# A nanobody against a Leptotrichia MORN variant repeat protein

The target, a MORN variant repeat protein from Leptotrichia: MRYLYVDDLDISGTLTFEIKNGRMVKFEARDSKTGKLEFSAQYNQSGPVGEMEEYYDNGKLYRKSTLRKKNNFHPFSNPDDFKDYVEYYEIYDINTGEIVKKESLANKTGIIWRYNSKTGKLEMESHLENGKIFLQKEYGEDGKIIQEYNY

The starting nanobody (both chains are numbered sequentially, not by an antibody scheme): QVQLQESGGGLVQAGGSLRLSCAASGRISSRYDMGWFRQAPGKEREFVAAVIGYGGFTYNADSVKGRFTISRDNAKNTVSLQMNSLKPEDTAVYYCAADPDWLLWSYGYQYWGQGTQVTVSS

Every structure and binding effect here is computed, and none is measured.

## L104→W and Y111→P

In the binder's CDR3, L104 rests against target I112, and Y111 hydrogen-bonds to target E138. Do L104→W and Y111→P together compromise binding relative to the starting design?

Prediction: Yes, they compromise it.

The binder repositions. W104 reaches target F39, M52, F73 and F82, but P111 makes no lasting contact, and binder W102 loses its hydrogen bond to target E54. Either substitution could be responsible. The starting design remains the running best.

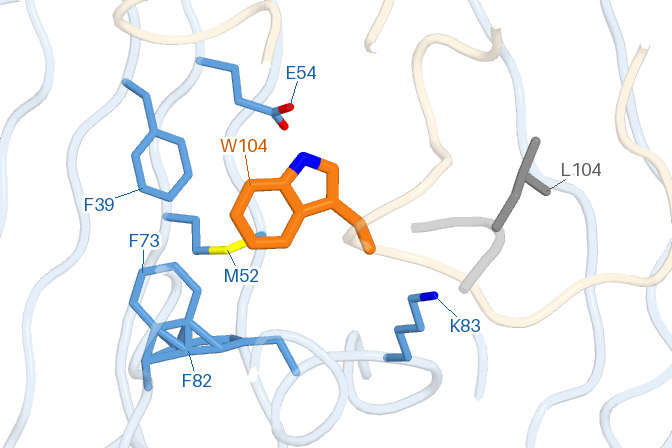
L104→W near target F39, M52, F73 and F82, with the old binder overlaid on the new pose (old side chain gray, new orange, target residues blue). Dashes in these pictures mark polar contacts in a single prediction; the discussion ignores those that don't recur across predictions.

## P100→R

P100 in CDR3 lies against target R114 and M124, and its backbone hydrogen-bonds to R114. Claim: the P100→R variant and the running best bind about equally. True or false?

Prediction: True, about equally.

R100 contacts target P79 instead, while binder D99 gains a salt bridge to target R114, which may offset the losses. Proline stays.

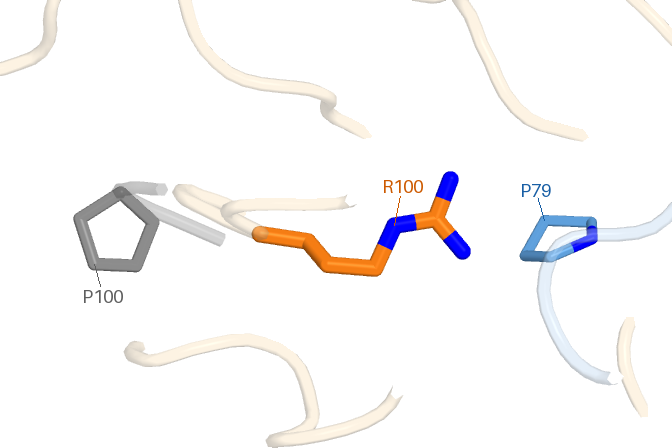
P100→R beside target P79, with the old binder overlaid on the new pose.

## G55→D and L103→P

The backbone of CDR2's G55 hydrogen-bonds to target E38. CDR3's L103 nestles among target R63, V86, Y89 and I112. How does affinity change with G55→D and L103→P?

Prediction: It falls steeply.

The complex cannot be modelled reliably. Aspartate may repel target E38, and proline may distort CDR3 while removing leucine's hydrophobic contacts. This step cannot separate the two, and both are dropped.

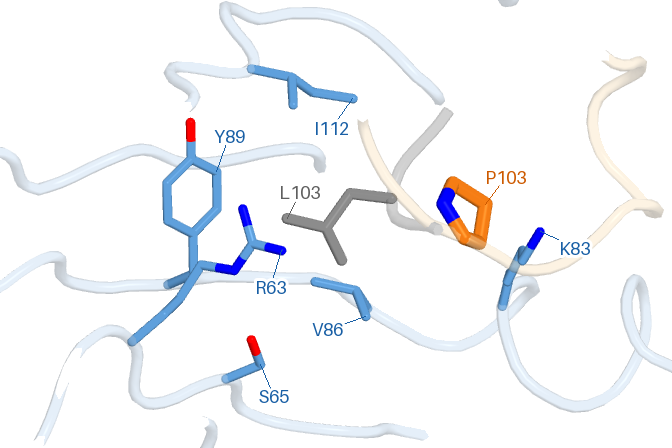
L103→P overlaid on the earlier design's pose, near target R63, V86, Y89 and I112.

## S106→E

S106 in CDR3 has no consistent contact with the target. Does S106→E weaken or strengthen the association?

Prediction: It does neither.

E106 forms a salt bridge with target K108, while binder P100 loses touch with target M124. Pairing charges costs both partners some hydration, so the new bridge may be worth little. Serine stays.

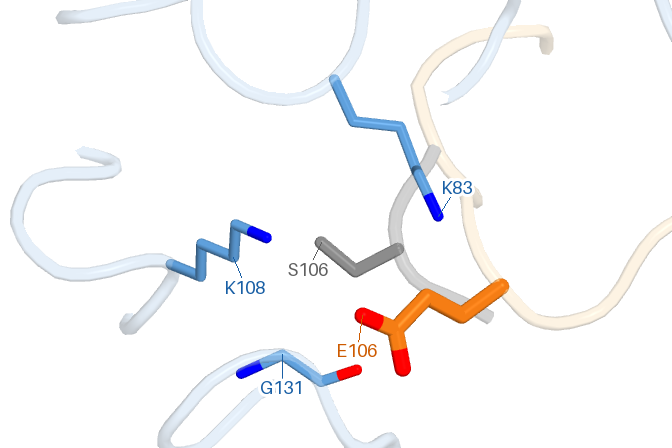
S106→E with target K83, K108 and G131.

## R31→T

R31 in CDR1 forms a salt bridge with target D57, hydrogen-bonds to the backbone of target Y55 and leans on target S117. Does R31→T reduce affinity?

Prediction: Yes, sharply.

No dependable binding geometry emerges. Threonine is short and neutral, so it probably cannot replace either arginine's reach or its charge beside an acidic residue. R31 stays.

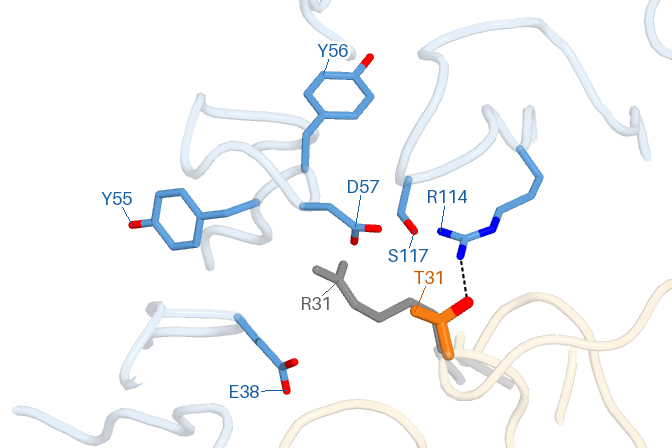
R31→T with target E38, Y55, D57 and S117.

## W105→D and Y107→Q

In CDR3, W105 lies against target K83, and Y107 against target L128, G131 and I133. Do W105→D and Y107→Q compromise binding relative to the running best?

Prediction: No, the variant roughly matches it.

D105 only grazes target M1. Q107 keeps contact with target I133 and hydrogen-bonds to the backbone of target G131, perhaps compensating for the missing ring. Neither substitution is carried forward.

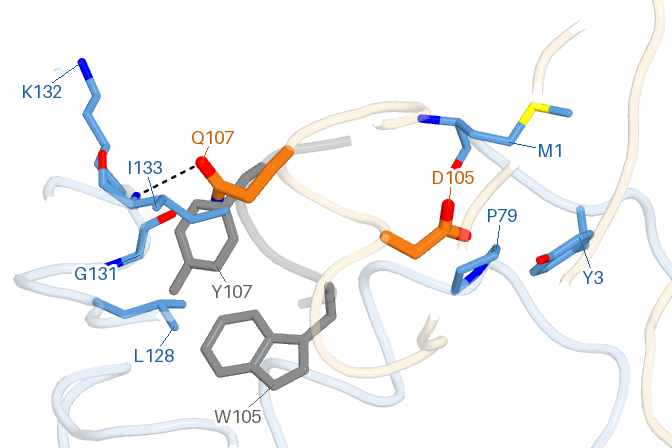
W105→D and Y107→Q with target M1, L128, G131 and I133.

## P100→W

Return to CDR3's P100, beside target R114 and M124. Claim: the P100→W variant and the running best bind about equally. True or false?

Prediction: True, the two are comparable.

W100 spreads across target I112, R114, M124, E125 and S126 and hydrogen-bonds to target Q136. However, the backbone hydrogen bond to target R114 goes, as does binder Y32's packing there. The position appears tolerant, with extra contacts bringing no net gain. Proline stays again.

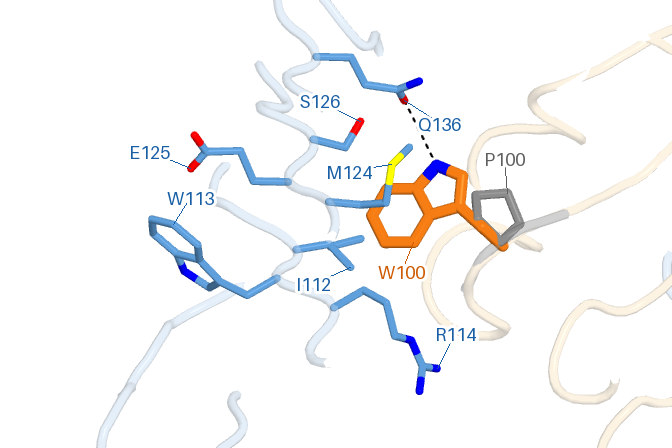
P100→W with target I112, R114, M124, S126 and Q136.

## L104→W and W105→Q

These CDR3 neighbors touch target I112 and K83, respectively. What happens to affinity with L104→W and W105→Q?

Prediction: It holds steady.

The binder settles differently, with W104 against target R63, V86, Y89, L105 and I112, and Q105 just brushing target P79. Tryptophan can thus be accommodated at 104. That casts suspicion on Y111→P in the first step, though neither pair isolates a substitution. The running best is unchanged.

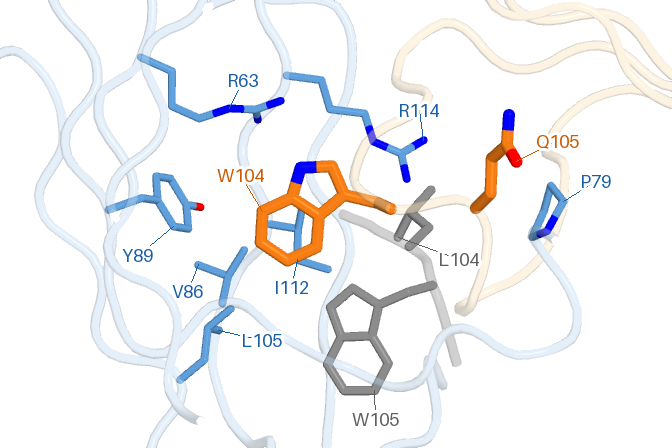
L104→W and W105→Q with target R63, P79, V86, Y89 and I112.

## L104→P

The binder's L104 has target I112 as its partner. Does L104→P weaken or strengthen the association?

Prediction: It weakens it greatly.

The variant has no trustworthy docked arrangement. Since the much larger tryptophan can fit here, the likely problem is the backbone: proline restricts its angles and removes an amide hydrogen, which could reshape CDR3. Leucine stays.

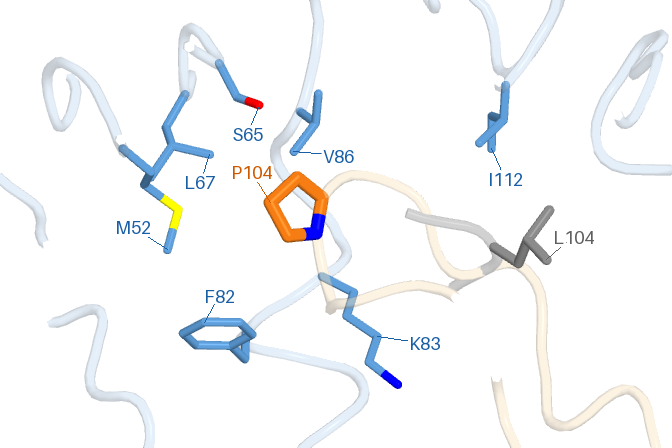
L104→P overlaid on the earlier design's pose, near target M52, V86 and I112.

## Y54→D and S106→D

CDR2's Y54 sits against target E38, F39 and E54, and hydrogen-bonds to that E54. CDR3's S106 has no regular partner. Do Y54→D and S106→D reduce affinity?

Prediction: Yes, severely.

The binder cannot be placed with confidence. Y54→D is the likelier cause, because it trades a ring for a negative charge beside target glutamates, and position 106 has already tolerated an acid. Neither is tested alone, and both are discarded.

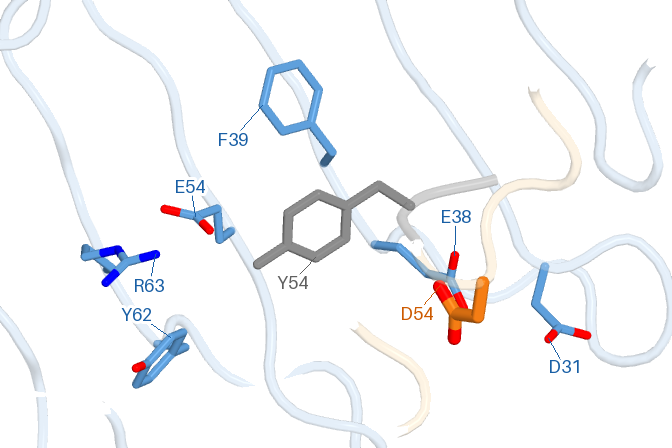
Y54→D overlaid on the earlier design's pose, near target E38, F39 and E54.

## W102→G

W102 in CDR3 contacts target M52, E54 and V86, with a hydrogen bond to E54. Does W102→G compromise binding relative to the running best?

Prediction: No, it about matches it.

G102 has no stable contact, but the binder readjusts: its L104 reaches target F39 and its D101 gains a salt bridge to target R114. This rearrangement may make up for the lost ring. Tryptophan stays.

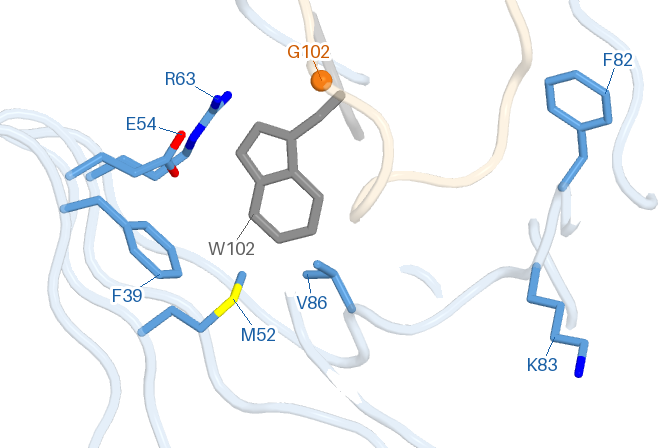
W102→G with target F39, M52, E54 and V86.

## Y109→W

Y109 in CDR3 makes no persistent contact with the target. Claim: the Y109→W variant and the running best bind about equally. True or false?

Prediction: False; the variant binds better.

W109 reaches P79 in a target loop, and binder Y54 picks up nearby target F76, although binder Y32 loses its packing against target R114. Aromatic rings stack well on proline, and the larger indole plausibly spans a gap that tyrosine cannot. This variant becomes the running best.

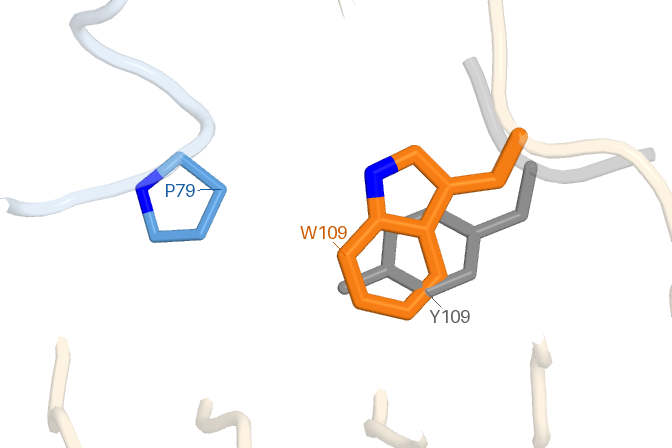
Y109→W beside target P79.

## Y32→W and T58→S

In the running best, CDR1's Y32 has no sustained target contact, and CDR2's T58 hydrogen-bonds to the backbone of target D10. How does affinity respond to Y32→W and T58→S?

Prediction: It rises.

W32 also lacks a regular partner, and S58 bonds to target D10 backbone to backbone. Elsewhere, binder F37 meets target P79, and binder P100 and Y111 meet target M124. The benefit may come indirectly from how the loops sit, and neither substitution can be credited alone. Both join W109 in the running best.

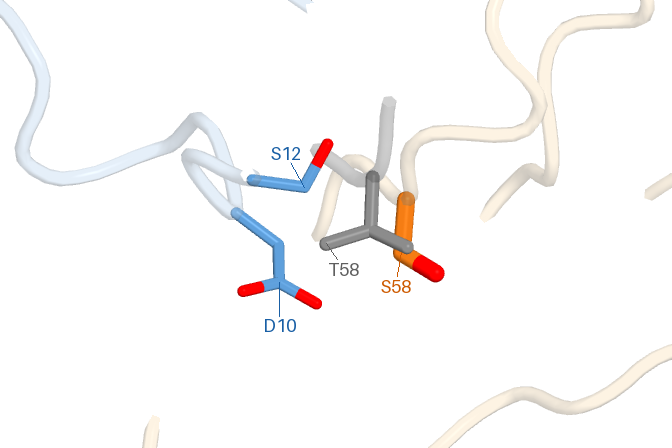
T58→S with target D10 and S12.

## I52→N

I52 in CDR2 rests against target F76. Does I52→N weaken or strengthen the association?

Prediction: It weakens it.

N52 hydrogen-bonds to the backbone of target M1 instead, and the binder's framework residues F37 and F47 lose their hold on target P79. A polar amide is probably a poor partner for phenylalanine, and new contacts with the target's N-terminus do not seem to compensate. Isoleucine stays.

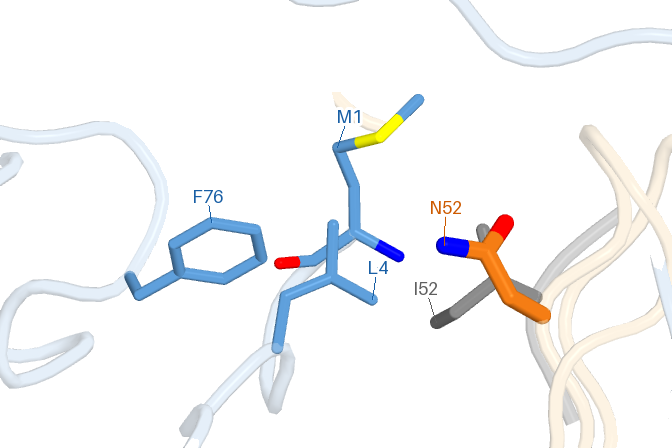
I52→N with target M1, L4 and F76.

## Y107→K

CDR3's Y107 now lies against target K108, L128, G131 and I133. Does Y107→K reduce affinity?

Prediction: Yes, it reduces it.

The binder moves, K107 forms a salt bridge with target D80, and binder F37 and F47 let go of target P79. Neutral glutamine was tolerated here alongside W105→D, so lysine's charge may be the trouble, ill suited to a largely nonpolar patch beside target K108. Tyrosine stays.

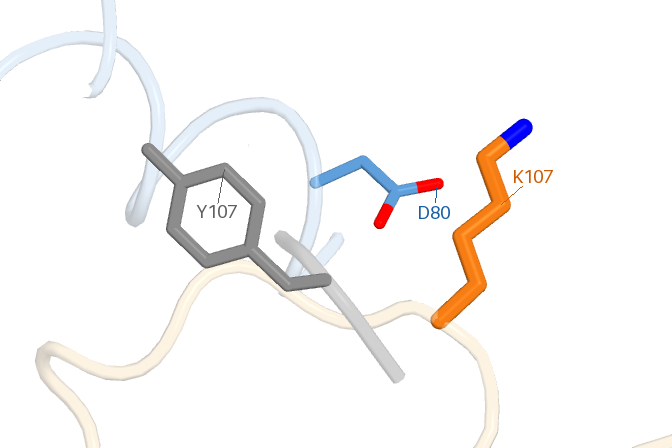
Y107→K beside target D80, with the old binder overlaid on the new pose.

## D101→Y

D101 in CDR3 forms salt bridges with target R63 and R114, though it also sits near the like charge of target E54. Does D101→Y compromise binding relative to the running best?

Prediction: Yes, badly.

The binder shifts, and Y101 lies against target I112, M124 and S126, hydrogen-bonding to the last. The salt bridges are gone. Pairing with the arginines probably matters far more than relieving repulsion from the glutamate. Aspartate stays.

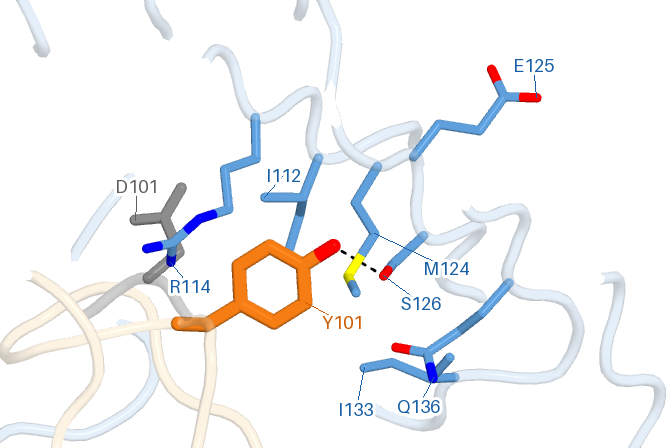
D101→Y with target I112, R114, M124 and S126.

## I52→N and S58→T

In CDR2, I52 touches target F76, and S58 shares a backbone hydrogen bond with target D10. Claim: the variant with I52→N and S58→T binds about as well as the running best. True or false?

Prediction: False; it binds worse.

N52 turns to target R2 and Y3, T58 only skims target D8, L9 and I11, and binder F37 again loses target P79. I52→N is unfavorable by itself, so this says little about threonine at 58. Neither substitution is kept.

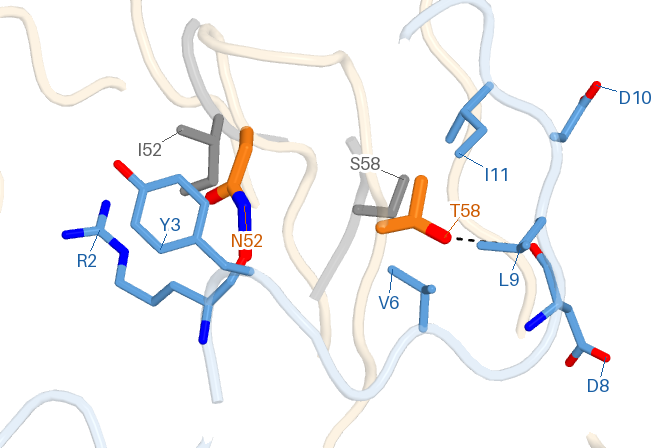
I52→N and S58→T with target R2, Y3, D8, L9, D10 and I11.

## The overall best design

The best design carries Y32→W, T58→S and Y109→W. It is predicted to bind far better than the starting nanobody, and its interface is modelled with confidence.

Its sequence: QVQLQESGGGLVQAGGSLRLSCAASGRISSRWDMGWFRQAPGKEREFVAAVIGYGGFSYNADSVKGRFTISRDNAKNTVSLQMNSLKPEDTAVYYCAADPDWLLWSYGWQYWGQGTQVTVSS

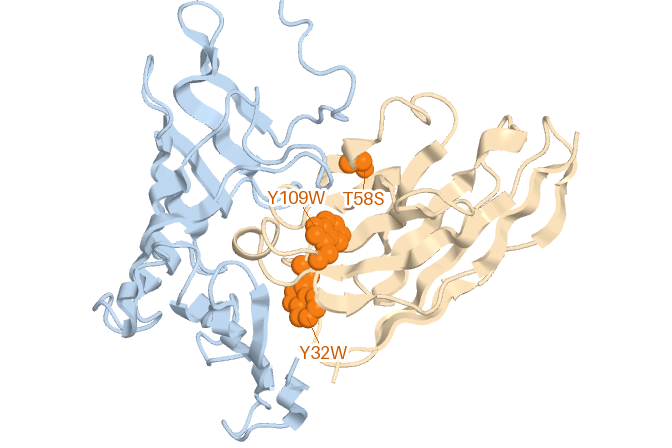
The final complex, with the target pale blue, the binder pale orange and side chains that differ from the start as orange spheres.

## What does this target want from a binder?

The predictions favor complementary charges at two binder positions: arginine at 31, facing target E38 and D57, and aspartate at 101, between target R63 and R114. Replacing either alone brings a large predicted loss.

They also favor nonpolar cover for the target loop around F76 and P79, from binder I52 and W109, supported by framework F37 and F47. Binder W32 and S58 are favored as a pair. Binder Y54, G55, L103 and Y111 are worth keeping, although the evidence comes only from paired substitutions.

Binder positions 100, 102, 105 and 106 appear more forgiving, and adding contacts at 100 or 106 brings no predicted gain. The predictions argue against proline at 104, asparagine at 52 and lysine at 107 and, less certainly, against proline at 103 or 111 and acids at 54 or 55, beside the target's glutamates.